# A nanobody against a bacterial Fe(2+)-trafficking protein

The starting design was a 124-residue nanobody that sat across a helix and neighboring loops of a probable bacterial Fe(2+)-trafficking protein. All structures and binding changes here were computed, and none was checked by experiment.

Target: MARMVFCQVLKREAPALEEAPYPGELGQRIIDNVSAEGWKQWLERLTTIINENRLSTADPGSLELIEKHMIGFLFDEGDYGGLPSGFVPQGQKK

Starting nanobody, numbered sequentially: DVQLVESGGGLVQPGGSLRLSCAYSGSISRIFLMDWYRQAPGKERELVAGIAVGPGGEADSTNYADSVKGRFTISRDSAKNTVYLQMNSLKPEDTAVYYCNALLVPGVRIGVYWGQGTQVTVSS

Predicted structure:
């Protein structure tokens, strides 16, 4: 029996992924909130992003851009760790 | 497990040619990018050439560092699970360890993978 999750991409219950598809806390957020089909749709979107932007995996800016697009696509949000505050040069909020 | 294995390096005289290969193996469900990087002693690693796999059967797209345009050609043979770097008109400045790199999915998890590198030495 497939485990079900309420998929934030599909906006309905759908079969979950069998394992976290990404490391760390974001990987846990994905497996808890994104279905196998929702993840597949992200991978299709990522192919387009890579081709349109000529991304490179050794460039930290490309990896950050991929992660920002992933969060925006999967969770429908423009989360960028903007903090109150003067943001210090770590590239992260808080 | 995914493995990337480079081959084809060696010692060659200026003006010569070499063809590098990067064979990838393992259970791979999707490939997004295959790149060649190089690193000379005392220098930072730099992108040499890359292939982004085209969506839905569209042609792949390629890009090159300015220093190798017109001399190097990247290509992919999906039937052989291999990416090639044809290097012509080699110069001493091309001496480096060349690394294959990929963004791909083995099963479900997306990841970035590197080969161990192959040495290219251009010297008289």
């Amino acid at each position: 029996m497939a485990r079900m999750v309420f998929c934030q991409v599909l906006k309905r219950e759908a079969p979950a992924l069998e394992e976290a598809p990404y490391p760390g806390e974001l990987g846990q957020r994905i497996i808890d909130n994104v279905s196998a089909e929702g993840w597949k749709q992200w991978l299709e979107r990522l192919t387009t992003i890579i081709n349109e932007n000529r991304l490179s995996t050794a460039d930290p800016g490309s990896l950050e851009l991929i992660e920002k697009h992933m969060i925006g696509f999967l969770f429908d949000e423009g989360d960028y760790g903007g903090l109150p505050s003067g943001f210090v040069p770590q590239g992260q909020k808080k | 497990d995914v493995q990337l294995v480079e081959s084809g390096g060696g010692l060659v005289q200026p003006g010569g040619s070499l063809r590098l290969s990067c064979a990838y193996s393992g259970s791979i469900s999707r490939i997004f990018l295959m790149d060649w990087y190089r690193q000379a002693p005392g220098k930072e690693r730099e992108l040499v050439a890359g292939i982004a796999v085209g969506p839905g059967g569209e042609a792949d797209s390629t890009n090159y560092a300015d220093s190798v345009k017109g001399r190097f050609t990247i290509s992919r043979d999906s039937a052989k699970n291999t990416v090639y770097l044809q290097m012509n008109s080699l110069k001493p400045e091309d001496t480096a360890v060349y690394y294959c790199n990929a963004l791909l999915v083995p099963g479900v998890r997306i990841g970035v993978y590197w080969g161990q590198g192959t040495q290219v030495t251009v010297s008289s």

Binder Phe32, in CDR1, lay against the target's helical Leu43, Leu46, Thr47 and Ile50, while CDR2 hydrogen-bonded to target Asn51. CDR3 stretched from the target's Pro21 loop to Thr57 and Leu63, and the framework met target Ser56 and Ala58. Each mutant was built on the baseline, the best design up to that point.

## The CDR loops on the target surface

The first mutant combined p.Arg109Asn and p.Val112Phe in CDR3, and predicted binding was reduced. Arg109 had rested on target Pro21, and Val112 on target Thr57 and Leu63. The mutant could not be placed reliably, so crowding by the larger ring was only a possible cause.

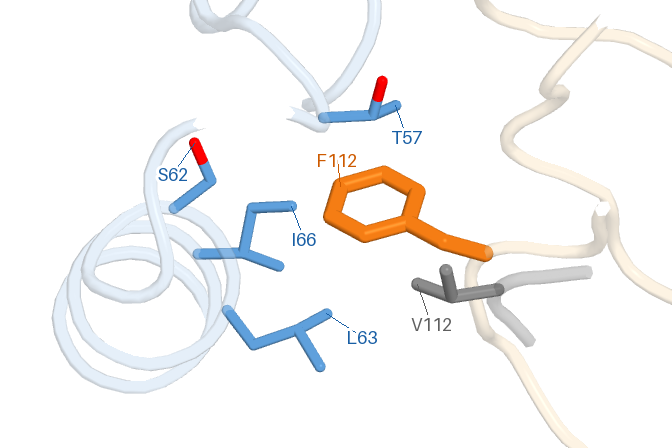
Binder p.Val112Phe near target Thr57, Leu63 and Ile66, with the old side chain gray, the new one orange and target residues blue. Here and below, any dashes link polar atoms that lie close in one sampled model; a bond that most other predictions lack is treated as absent in the text.

Pairing p.Arg30Ile in CDR1 with p.Val105Ala in CDR3 was expected to hurt. Arg30 had leaned on target Leu43, whereas Val105 had no consistent partner. No dependable binding position emerged, but a short, branched isoleucine may have lacked arginine's reach.

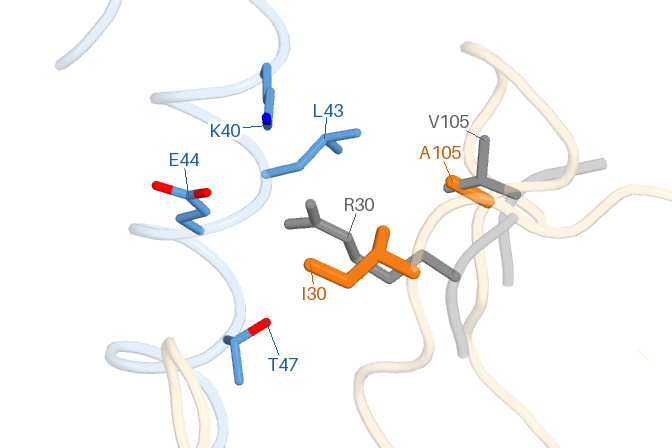
Binder p.Arg30Ile and p.Val105Ala, with target Lys40, Leu43, Glu44 and Thr47.

The substitutions p.Leu33Ser in CDR1 and p.Ala52Asp in CDR2 were strongly disfavored by the calculation. Leu33 had covered target Ile50, and Ala52 had grazed Ile50 and Asn51. The new complex was uncertain, though a hydroxyl and a carboxylate would plausibly suit that greasy spot poorly.

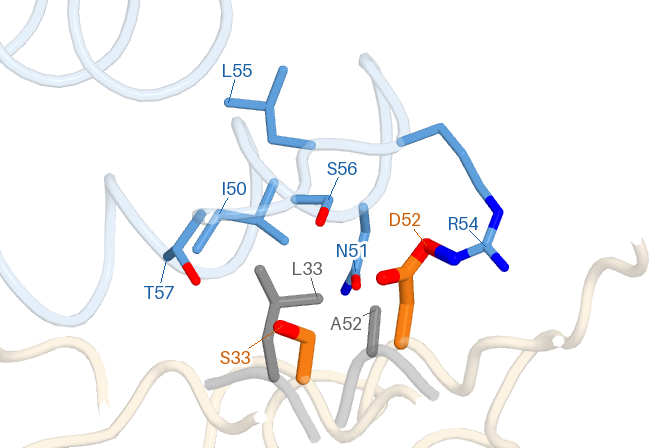
Binder p.Leu33Ser and p.Ala52Asp around target Ile50 and Asn51.

With p.Val108Ile and p.Ile110Asp in CDR3, predicted binding fell sharply. Val108 had touched target Glu19 and Pro21 and made a backbone hydrogen bond to Trp39. Ile110 had paired backbones with target Pro21 and lain against Tyr22. The mutant found no convincing fit, perhaps because aspartate is costly to bury beside aromatic rings.

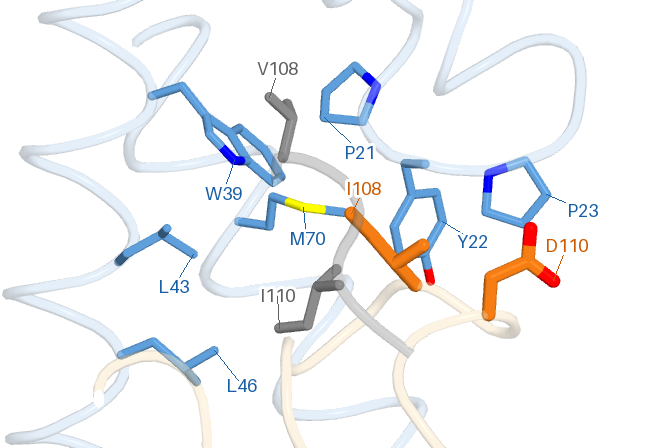
Binder p.Val108Ile and p.Ile110Asp overlaid on the baseline pose, near target Pro21, Tyr22 and Trp39.

Next came p.Phe32Asn with p.Val105Ser, a pair computed to be highly unfavorable. Val105 had held no lasting contact, but Phe32 had spanned the target helix from Leu43 to Ile50. Although the mutant's placement was unresolved, a small amide seemed a poor replacement for that broad nonpolar cover.

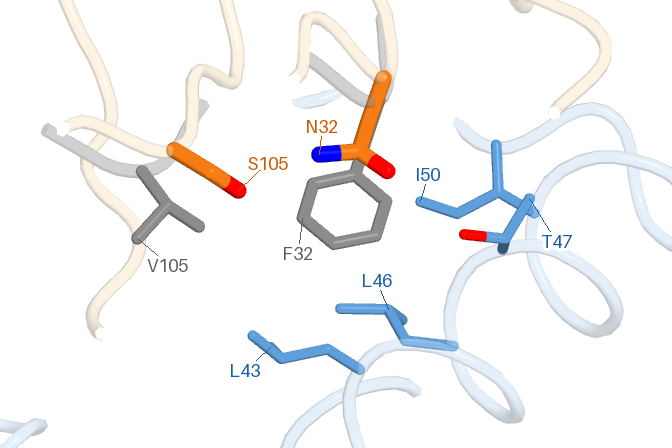
Binder p.Phe32Asn and p.Val105Ser superimposed on the baseline pose, beside target Leu43, Leu46, Thr47 and Ile50.

## CDR3 between target Leu43 and Thr57

The CDR3 substitutions p.Leu103Phe and p.Val112Ile improved predicted binding. Leu103 had met only target Thr57, whereas phenylalanine also reached Leu46, Ile50 and Ile66, probably filling a hydrophobic hollow. Ile112 kept valine's partners, target Thr57 and Leu63. Elsewhere, binder Val108 picked up target Leu17, and binder Ile110 traded target Tyr22 for Leu43. The ring offered the likelier explanation, though it was not tested alone. Both substitutions entered the baseline.

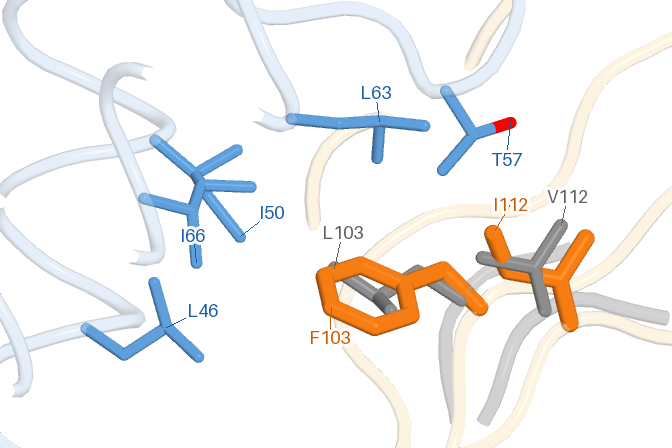
Binder p.Leu103Phe and p.Val112Ile among target Leu46, Ile50, Thr57, Leu63 and Ile66.

Further along CDR3, p.Val105Ala and p.Pro106Ala were predicted to be helpful. Val105 had by now settled against target Leu43, which alanine merely brushed, and position 106 had no regular partner before or after. Binder Ile110 returned from target Leu43 to Tyr22. The contacts did not explain the gain, though the loop may have relaxed. Both alanines were kept, which suggested that p.Arg30Ile had been the liability in the earlier pairing with p.Val105Ala.

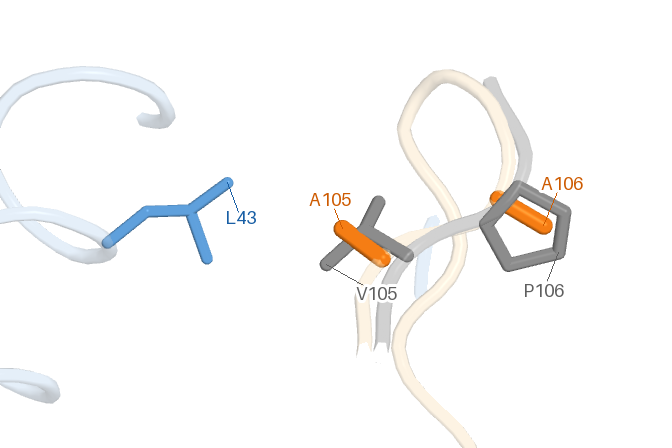
Binder p.Val105Ala and p.Pro106Ala, with target Leu43.

## CDR1 and CDR2 along the helix

Combining p.Arg30Thr with p.Pro55Ala in CDR2 greatly reduced predicted binding. Arg30 had lain along target Leu43 and Glu44, and threonine lost both. Ala55 still met target Thr47, as proline had. Losing a long, positive side chain beside a glutamate may have mattered, as may loosening CDR2.

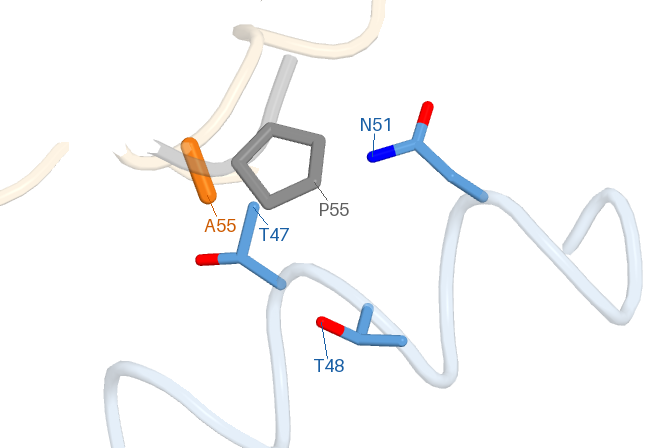
Binder p.Pro55Ala near target Thr47, Thr48 and Asn51.

A mutant carrying p.Phe32Ser and p.Pro55Tyr was expected to hurt badly. The nanobody adopted another pose, in which Ser32 retained only target Leu43 and Tyr55 left target Thr47 to skim Leu17 and Ala36. The shift fitted the idea that Phe32 anchored the helix, although the bulky tyrosine could also have driven it.

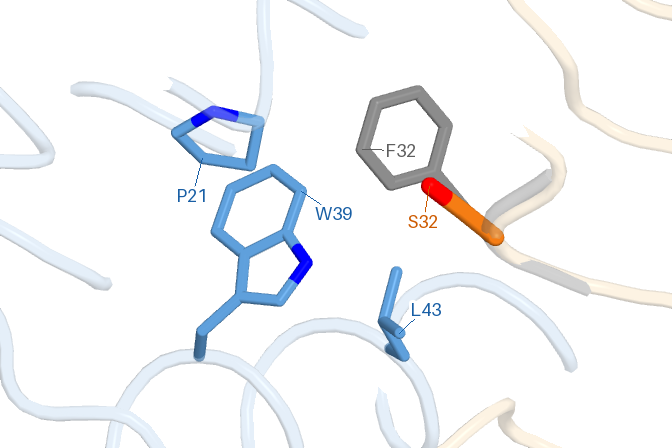
Binder p.Phe32Ser, with the old binder overlaid on the new pose, near target Pro21, Trp39 and Leu43.

## The aromatic patch at target Tyr22 and Trp39

The calculation heavily disfavored p.Ala105Gly with p.Ile110Lys. Ala105 had only grazed target Leu43, but Ile110 had nestled against target Tyr22 and Trp39 while bonding to the Pro21 backbone. No trustworthy arrangement resulted. A charge among those rings and a floppier loop were both plausible causes.

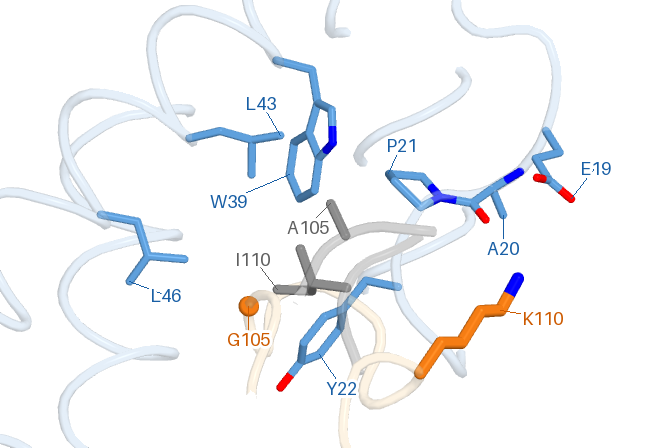
Binder p.Ile110Lys and p.Ala105Gly laid onto the baseline pose, near target Pro21, Tyr22, Trp39 and Leu43.

Together, p.Arg30Asn and p.Ile110Met were predicted to be very harmful. Asn30 kept target Leu43 but lost Glu44. Met110 preserved isoleucine's contacts and added target Leu43 and Leu46, so a wider footprint did not rescue the pair. The missing arginine or methionine's greater flexibility could have been responsible.

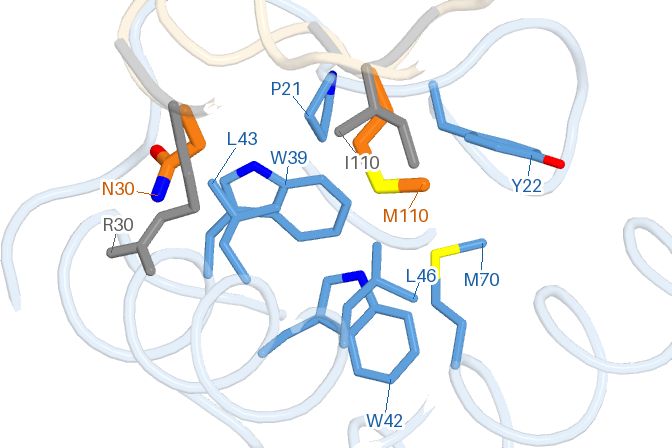
Binder p.Ile110Met and p.Arg30Asn, with target Pro21, Tyr22, Trp39, Leu43 and Leu46.

## From target Thr47 to the Thr57 loop

Predicted binding declined with p.Leu33Met and p.Ile112Ala. Met33 extended beyond target Ile50 to Leu55, Ser56 and Thr57. Ala112, however, lost hold of target Thr57 and Leu63, and binder Phe103 slipped off target Leu46. Isoleucine may have both covered the target and braced the nearby ring.

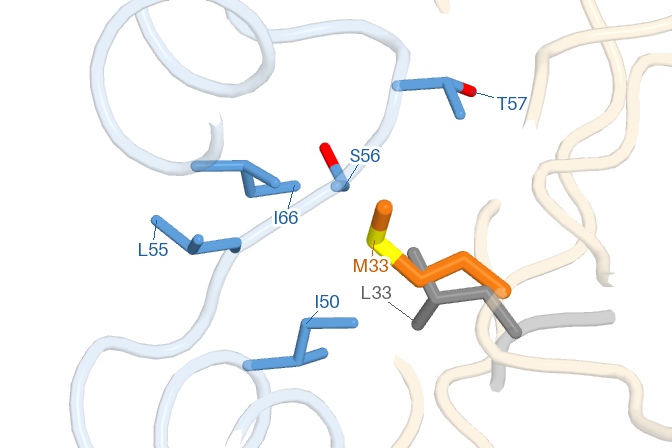
Binder p.Leu33Met beside target Ile50, Leu55, Ser56 and Thr57.

In CDR2, p.Ala52Ser with p.Pro55Leu was computed to be unfavorable. Ser52 skimmed target Ile50 and Asn51 just as alanine had, and Leu55 added target Glu44 to proline's Thr47 contact. These contacts left the decline unexplained, but proline's rigidity may have helped shape the loop.

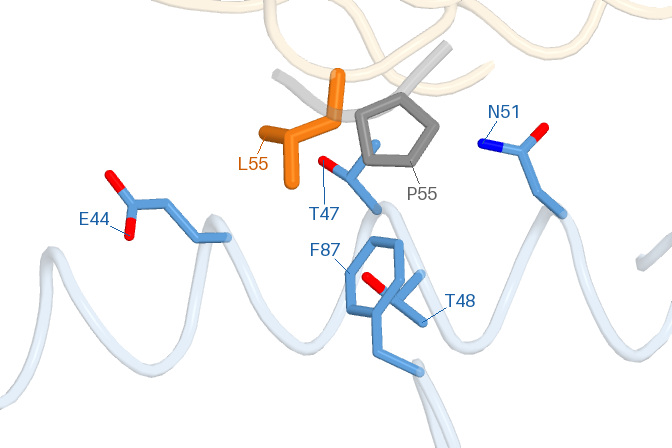
Binder p.Pro55Leu near target Glu44, Thr47 and Asn51.

## CDR3 and the target's loops

The pair p.Arg109Lys and p.Ile112Arg was expected to hurt. Lys109 stayed on target Pro21 and gained a salt bridge to Glu19. Arg112 hydrogen-bonded to target Thr57, including its backbone, but gave up Leu63. Polar bonds compete with water, and these may not have repaid the lost hydrophobic contact.

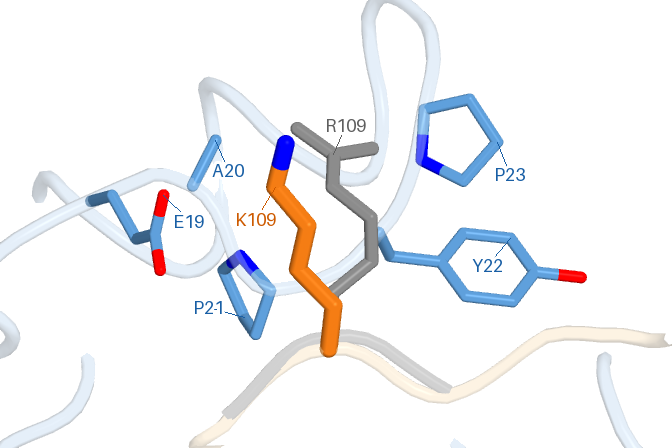
Binder p.Arg109Lys beside target Glu19, Ala20 and Pro21.

The calculation favored p.Leu33Ile with p.Val108Pro. Ile33 covered target Ile50 as leucine had. Pro108 let go of target Leu17 and Pro21 but kept Glu19 and the backbone hydrogen bond to Trp39. Since contact shrank, the benefit may have come from a stiffer CDR3 or a neater fit at position 33. Both substitutions were carried forward.

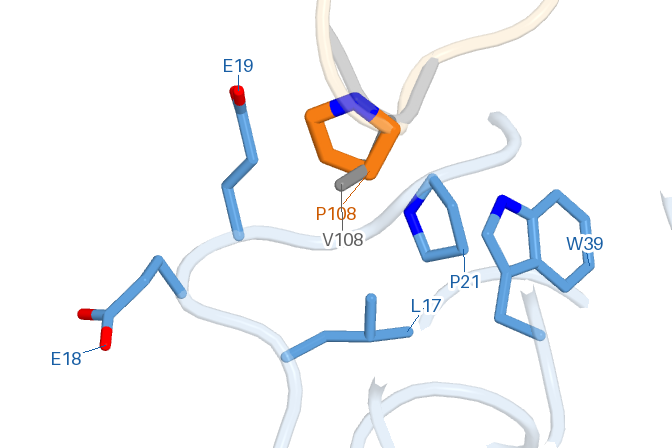
Binder p.Val108Pro near target Leu17, Glu19, Pro21 and Trp39.

With p.Gly54Thr in CDR2 and p.Ile110Trp, predicted binding was greatly reduced. Gly54 had lightly touched target Thr47 and Asn51, and Ile110 had sat against target Tyr22 and Trp39. The mutant's position could not be established. Tryptophan may have overfilled the patch, or threonine may have strained a turn suited to glycine.

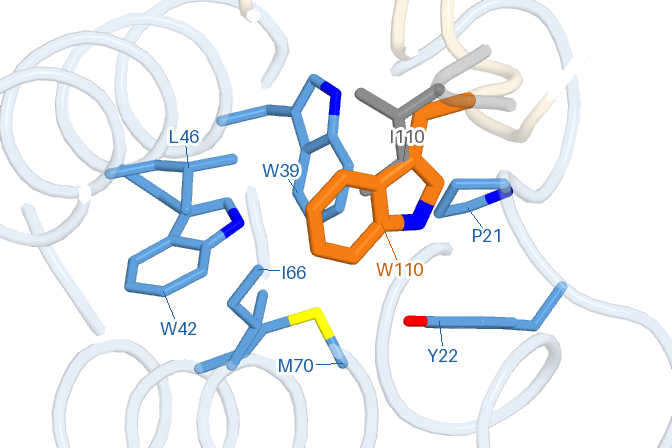
Binder p.Ile110Trp among target Pro21, Tyr22, Trp39, Trp42 and Leu46.

## The assembled interface

The best design carried p.Leu33Ile, p.Leu103Phe, p.Val105Ala, p.Pro106Ala, p.Val108Pro and p.Val112Ile. Its predicted binding was much improved over the start, and its interface was modelled with confidence.

Final nanobody: DVQLVESGGGLVQPGGSLRLSCAYSGSISRIFIMDWYRQAPGKERELVAGIAVGPGGEADSTNYADSVKGRFTISRDSAKNTVYLQMNSLKPEDTAVYYCNAFLAAGPRIGIYWGQGTQVTVSS

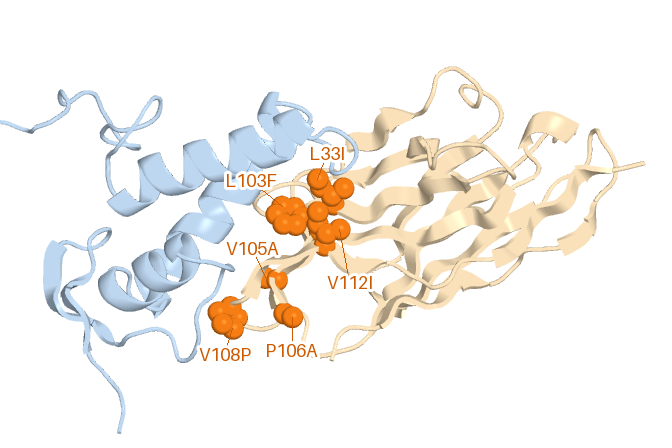
The final complex, with the target pale blue, the binder pale orange and side chains that differ from the start as orange spheres.

Because substitutions came in pairs, preferences at single positions remained inferences. The predictions favored a hydrophobic center, with binder Phe32 across the target helix, Phe103 reaching target Leu46, Ile50 and Ile66, and Ile33 on target Ile50. They also favored medium-sized, branched side chains at binder 110, against target Tyr22 and Trp39, and at 112, against target Thr57 and Leu63.

Around that center, the preferred design had binder Arg30 in a salt bridge with target Glu44, prolines at binder 55 and 108, and alanines at 105 and 106. Binder Asp35, Tyr37 and Asn101 hydrogen-bonded to target Thr57, while the backbones of binder Val53, Pro108 and Ile110 bonded to target Asn51, Trp39 and Pro21, respectively.

The predictions disfavored mutants that put small polar residues at binder 32 or 33, charges or aromatic bulk at 110 or 112, or alanine at 112, along with every mutant that replaced Arg30, Pro55 or Ile110. Extra contacts at the edges were not expected to make up for disturbing these positions.